Q: A lone tryptophan sits in a helix near the end of our target, the allosteric (dimerisation) domain of 2-isopropylmalate synthase LeuA from the Terrabacteria group.

The target sequence is: MGMMARLRVAGVRVERTPGRVAVSVNLLHNDTMLSARVERPAGESAGVQVAAEAAVEAVRKAAAPGTAFTLQRASSHLVSAGPAVVAHIVVETPRGQEHLVGSALGRGGPLEDAAVAAVVDAVDRRLAWLLRR

The starting antibody Fv is: VH: EVQLVQSGAEVKKPGSSVKVSCKASGYTLDNNNVSWVRQAPGQGLEWMGEIATGYGVTYYAQKFQGRVTITADESTSTAYMELSSLRSEDTAVYYCAREDPEEDILLGYWGQGTLVTVSS VL: NFMLTQPHSVSESPGKTVTISCTRSSGSIKSNYVQWYQQRPGSAPTTVIYRNSKRPSGVPDRFSGSIDSSSNSASLTISGLKTEDEADYYCQSFDSSTDSSVFGGGTKLTVL

Backbone model:
Amino acid sequence: MGMMARLRVAGVRVERTPGRVAVSVNLLHNDTMLSARVERPAGESAGVQVAAEAAVEAVRKAAAPGTAFTLQRASSHLVSAGPAVVAHIVVETPRGQEHLVGSALGRGGPLEDAAVAAVVDAVDRRLAWLLRR
Amino acid sequence: EVQLVQSGAEVKKPGSSVKVSCKASGYTLDNNNVSWVRQAPGQGLEWMGEIATGYGVTYYAQKFQGRVTITADESTSTAYMELSSLRSEDTAVYYCAREDPEEDILLGYWGQGTLVTVSS
Amino acid sequence: NFMLTQPHSVSESPGKTVTISCTRSSGSIKSNYVQWYQQRPGSAPTTVIYRNSKRPSGVPDRFSGSIDSSSNSASLTISGLKTEDEADYYCQSFDSSTDSSVFGGGTKLTVL
């Protein structure tokens, strides 16, 4: 299953200005770049949430017919290996509603990168059903 | 207009294999699921498995795991179902069905069915 | 896999209303959408209801579908019965725990 099609993070850029945070996400899906940018007023955990929102927006650009993604929450947690991000996505499909959970470690870098990776991890479980090639 | 045309009826001996084809016409559908459903004489519908054609990922009913192989050829818009180690209880009409993406109906189009008879 | 249980047969007179039940054995009927298929003798099935209650284009509005959480079941209701509605009817839903589709046993509708 995971050897056939790929969805991977190609780039994450965080831009912070007074009172605002913006995240630009590039995902690579079958040689197609999926890009999105989300900007929000700054706030608690805003960067992780904004990054996850941008990742979901990028994913939507390749959504299979009848498939709709909603980010419920992206949050950071401290685990024994360091900080991690968990993303919770609800997906409407022709089969019904599914709840997807993905996670990624911070790896010493910005947690926005981990947020995008967590979204990709969540979608990757059902890639063939959720995205069109 | 979308049509699914299946290969013709077959008579098989126990222990052999059968491969049924299902060709889509009317337009090209590279990213649609194709499901296989069978119906023994006088019995109900039984789901066998499906393939997500864009990625070639397959899903099989536990009952058929190890005996069924579902494949697709994107270039000819044709899906295949192969059932091995045939027994008399595999006598059935085999249907392919695929998603109607315009209305988001999982089994929106059905082939005409292929009768496979397994007898000595 | 869960099971979907339907009555083996139902019958009713032209012009009347019939309801065919589809009861899920484990897990919630609301976990995945229910579809309904009509199959006339010698023909492939066709979809009459999808996503619990929606009708494909071309299906008369006398066909309706519903879900009942308290009985853990789905229902197909056909009003204004016509002789052409005489067919076998199957419910179907997806089992997310096994990534497989499950069909009900089927109901033979006779229009007398």

How does it meet that tryptophan?

A: The structures here are computed, so every effect on binding is a prediction rather than a measurement. Numbering is sequential along each chain, with H: and L: marking the antibody's heavy and light chains and target residues left unprefixed. The tryptophan, W129, lies against H:Y59, L:F94 and L:D99 and hydrogen-bonds to H:E50. The site also presents the arginines R95, R126, R132 and R133.

Q: In CDR-H1, H:N31 rests on R132 and R133 and hydrogen-bonds to the R133 backbone. Does H:N31I raise binding?

A: It doesn't; predicted binding is about flat, and the start remains the running best. Isoleucine makes no lasting contact, which suggests the asparagine's contacts add little here.

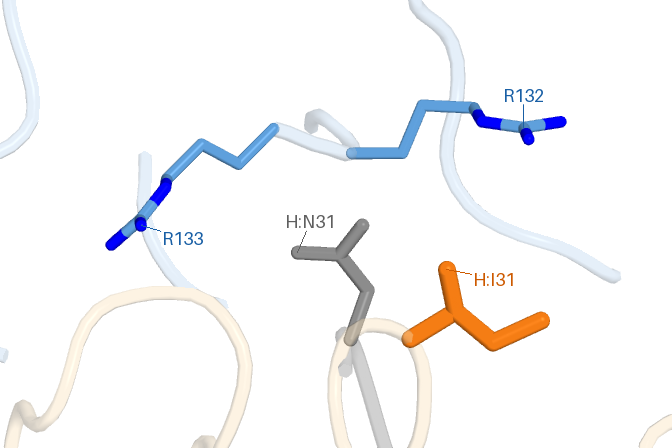
H:N31I beside R132 and R133, with the old side chain gray, the new one orange and target residues blue. These views use one predicted model apiece and draw its polar contacts as dashes; some don't hold up in repeat predictions, and the text doesn't count them.

Q: H:V57 in CDR-H2 sits against A128. Which way does affinity move with H:V57L?

A: Sharply downward in the prediction, so valine stays. No reliable bound arrangement emerges, but leucine may be too long for the space beside the helix.

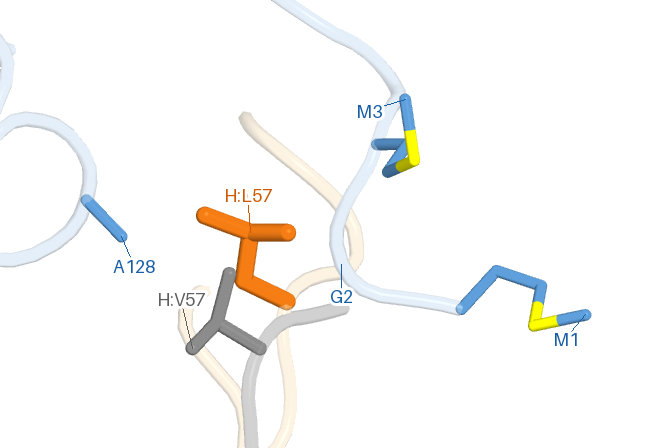
H:V57L with M1, G2, M3 and A128.

Q: H:N33 grazes R95 and W129, while L:F94 in CDR-L3 presses on both. How would binding shift with H:N33S plus L:F94L?

A: It would likely weaken greatly, and neither is kept. The model cannot place this variant with confidence. Losing the aromatic ring is a plausible cause, though the step doesn't separate the mutations.

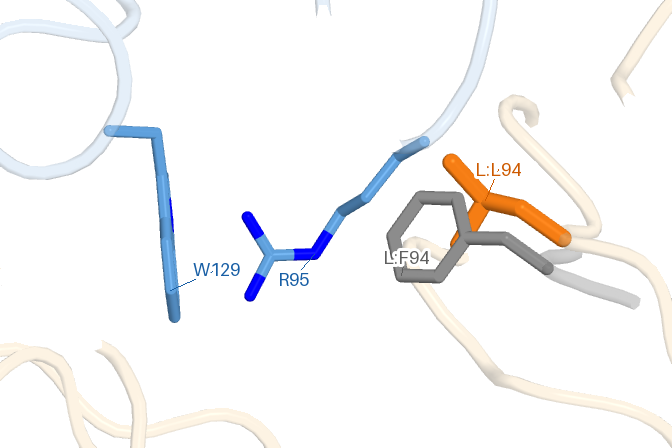
L:F94L with R95 and W129.

Q: H:N32 has no stable contact with the target. If we make H:N32V, do we lose affinity?

A: No, we gain predicted affinity, and this becomes the running best. Valine makes no stable contact either, but H:E99 gains a salt bridge to R132, the H:N31 backbone hydrogen-bonds to that arginine, and H:E50 settles against W129. Perhaps valine helps position the neighbouring loops.

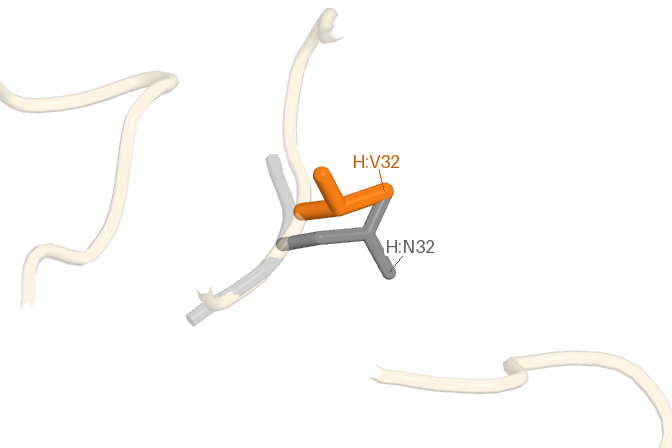
H:N32V, with no target residue near enough to draw.

Q: H:E99 in CDR-H3 now pairs with R132. Say whether H:E99R raises binding.

A: It doesn't; it lowers predicted binding severely, so glutamate stays. The docking becomes uncertain, probably because a positive charge now faces R132, turning attraction into repulsion.

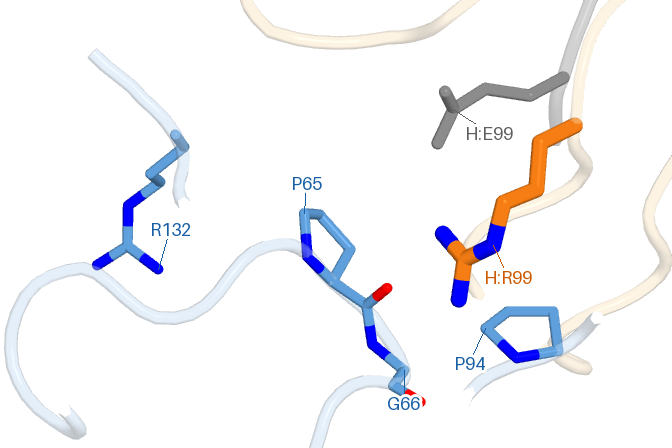
H:E99R with P65, G66, P94 and R132.

Q: H:Y55 in CDR-H2 touches A5, A128, L131 and R132, and hydrogen-bonds to the target's H29 and the L131 backbone. Where does affinity go with H:Y55I?

A: Far downward, as modelled, and the mutation is dropped. There is no dependable complex to inspect. Isoleucine lacks both ring and hydroxyl, so it presumably replaces neither the broad packing nor the hydrogen bonds.

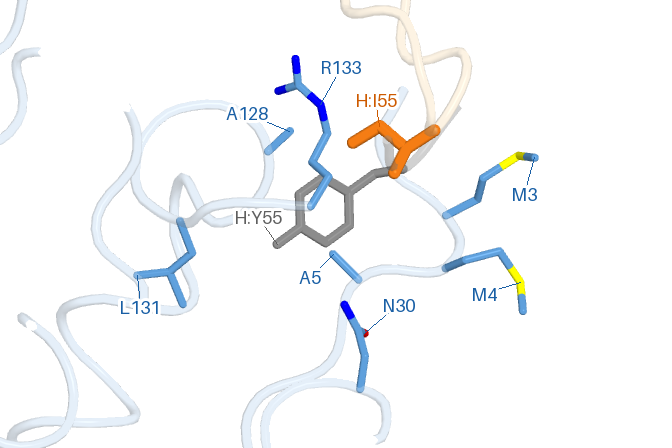
H:Y55I with A5, N30, A128, L131 and R133.

Q: Next door, the H:G54 backbone hydrogen-bonds to R133. How would binding respond to H:G54K?

A: It would likely weaken, so glycine stays. Lysine only brushes N30 and R133, and H:N31 stops packing against R132, although contacts form elsewhere, including a hydrogen bond from H:N33 to R132. A long, positive side chain may be unwelcome beside these arginines.

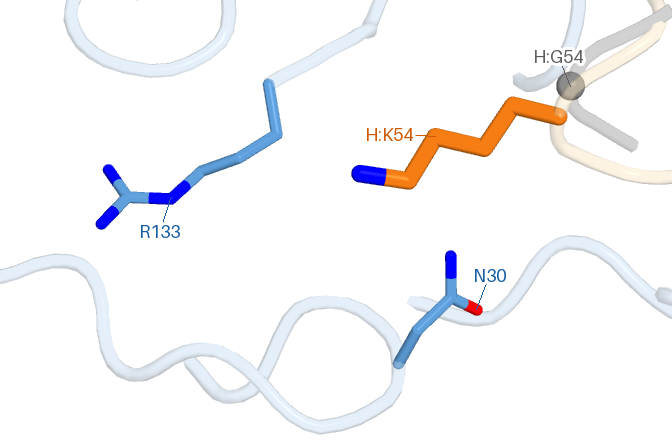
H:G54K with N30 and R133.

Q: H:V57 touches A128, and H:D104 in CDR-H3 lies on G66 and hydrogen-bonds to its backbone. If we make H:V57T and H:D104G, do we lose affinity?

A: No, computed affinity rises, and both join the running best. Threonine, close to valine in shape, keeps the A128 contact. Glycine merely skims P65, G66 and P94, while L:R51 now lies against G66 and H:E50 loses its packing with W129. Removing the aspartate may make room for L:R51, but neither mutation can be credited alone.

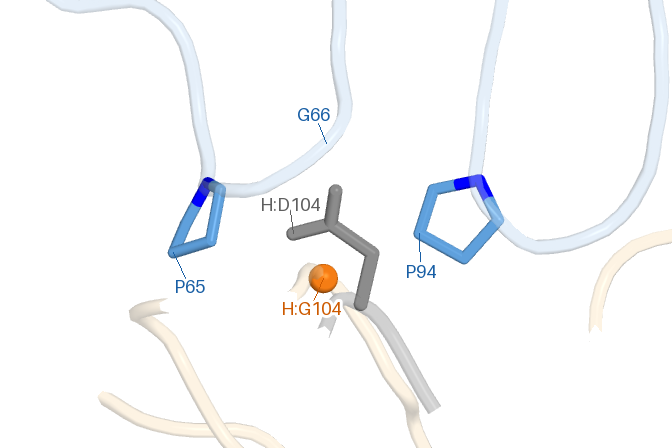
H:D104G with P65, G66 and P94.

Q: H:N31 contacts R132 and the R133 backbone, and H:L106 in CDR-H3 leans on P94 and R95. Does H:N31I with H:L106D raise binding?

A: It doesn't; predicted binding falls steeply, and the pair is discarded. Isoleucine touches P65 and R132. Aspartate forms a salt bridge with R95 but leaves P94, and both the H:E99 bridge to R132 and the H:E50 hydrogen bond to W129 vanish. Since H:N31I alone is neutral in the starting design, suspicion falls on H:L106D: a new charge pair may not repay lost nonpolar packing.

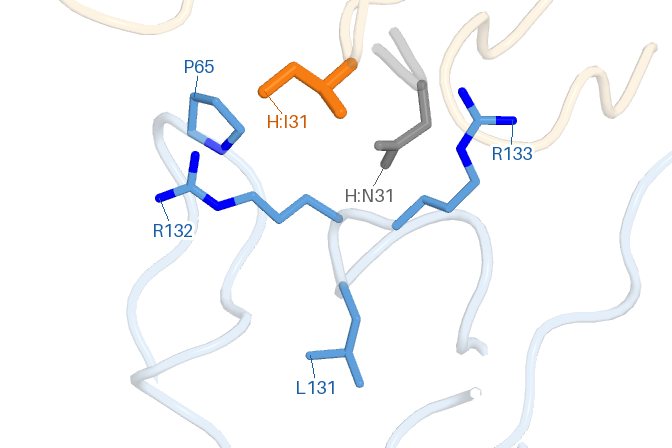
H:N31I with P65, L131, R132 and R133.

Q: H:A52 in CDR-H2 rests on A128. Which direction does affinity take with H:A52S?

A: Neither; the prediction stays about level, and the running best keeps alanine. Serine hydrogen-bonds to the A128 backbone, apparently an even trade for the packing.

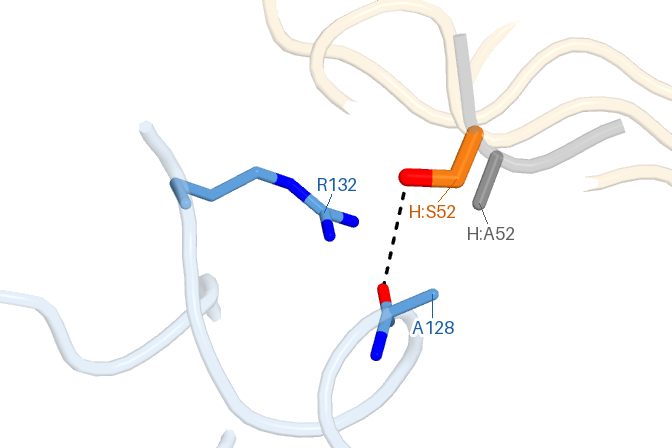
H:A52S with A128 and R132.

Q: L:R51 in CDR-L2 lies against G66 and hydrogen-bonds to its backbone. How would binding shift if the antibody took on L:R51Y?

A: It would probably weaken, so arginine stays. Tyrosine meets P94 instead, and L:Y33 loses its packing and backbone hydrogen bond with R95. The rigid ring may unsettle the light chain's fit on that loop.

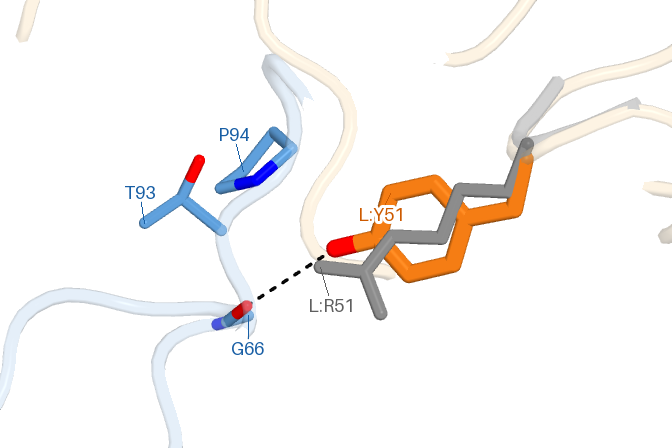
L:R51Y with G66, T93 and P94.

Q: H:Y59 in CDR-H2 flanks W129. If we make H:Y59L, do we lose affinity?

A: Yes, predicted affinity falls, and tyrosine is retained. Leucine still reaches W129, and H:A52 now does too, but the H:E50 hydrogen bond to W129 and the H:E99 salt bridge are lost. An aromatic face may seat the tryptophan better.

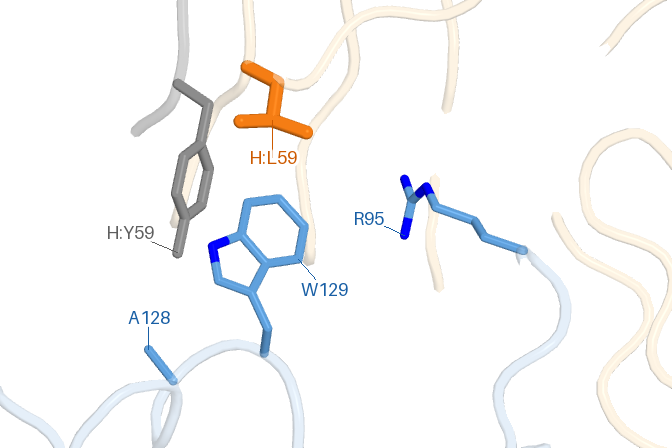
H:Y59L with R95, A128 and W129.

Q: H:E103 in CDR-H3 makes no persistent target contact. Say whether H:E103T raises binding.

A: It does in the prediction, and it enters the running best. Threonine only grazes G66, and H:P101 loses its packing with P65, so the contacts don't explain the gain.

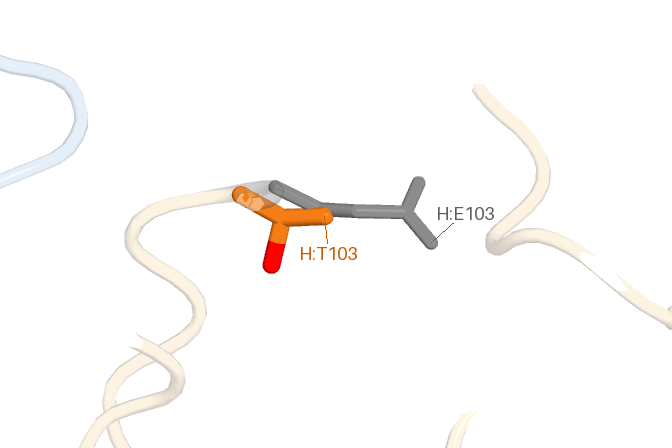
H:E103T, with no target residue near enough to draw.

Q: H:E50 forms a salt bridge with R95 and hydrogen-bonds to W129, while L:D99 pairs with R126 and touches W129. Which way does affinity move with H:E50Y plus L:D99Q?

A: Steeply downward, as computed, so both acids stay. The variant has no trustworthy placement. Giving up both salt bridges is a likely reason, and tyrosine may also crowd the site, but each mutation's share is unknown.

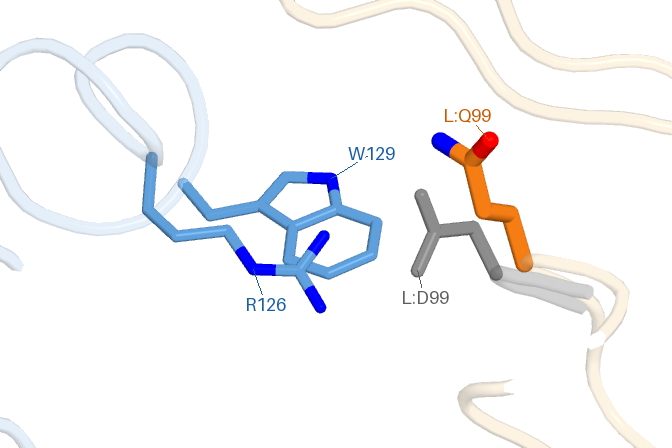
L:D99Q with R126 and W129, the variant laid onto the earlier design's pose.

Q: Returning to H:Y59, against W129, how would binding shift with H:Y59V?

A: It would likely weaken, leaving the running best unchanged. Valine still touches W129, and H:N33, H:E50 and H:A52 now pack there too, but L:F94 loses that contact and L:R51 loses contacts with G66 and T93. As with leucine, a smaller aliphatic group seems a poor substitute for the ring.

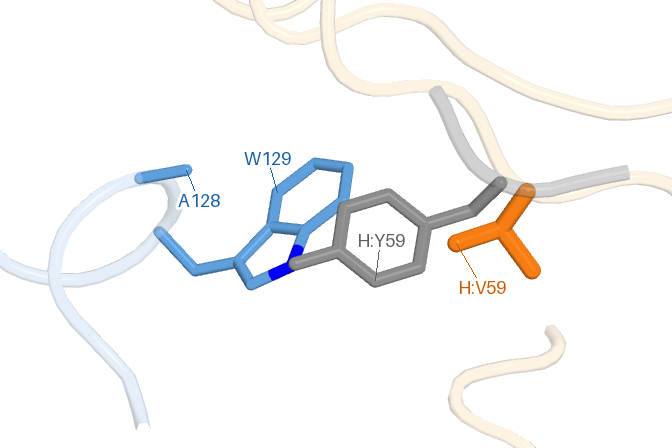
H:Y59V with A128 and W129.

Q: Which design comes out best overall?

A: The one carrying H:N32V, H:V57T, H:E103T and H:D104G. It is predicted to bind far better than the start, with a confidently modelled interface.

Its sequence is: VH: EVQLVQSGAEVKKPGSSVKVSCKASGYTLDNVNVSWVRQAPGQGLEWMGEIATGYGTTYYAQKFQGRVTITADESTSTAYMELSSLRSEDTAVYYCAREDPETGILLGYWGQGTLVTVSS VL: NFMLTQPHSVSESPGKTVTISCTRSSGSIKSNYVQWYQQRPGSAPTTVIYRNSKRPSGVPDRFSGSIDSSSNSASLTISGLKTEDEADYYCQSFDSSTDSSVFGGGTKLTVL

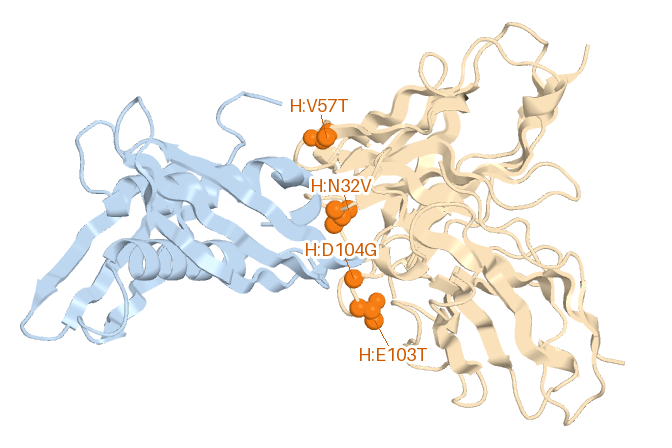
The whole final complex, with the target pale blue, the antibody pale orange and side chains that differ from the start as orange spheres.

Q: What does this target want from a binder?

A: The predictions favor aromatic rings around the target's helix: H:Y55 on L127 and A128, with hydrogen bonds to H29 and L131, and H:Y59 and L:F94 on W129. They favor acids facing the arginines, with H:E50 at R95, H:E99 at R132 and L:D99 at R126. The target's loops suit nonpolar H:L106 on P94 and R95, L:Y33 along R95, and L:R51 reaching the G66 and T93 backbones. Mutations at H:E50, H:L106, L:F94 and L:D99 come only in paired steps, so those preferences are less certain.

Around that core, the predictions favor compact residues: H:V32, H:T103, and H:T57 together with H:G104. They disfavor positive side chains at H:54 and H:99, leucine at H:57, tyrosine at L:51, and aliphatic replacements for H:Y55 or H:Y59.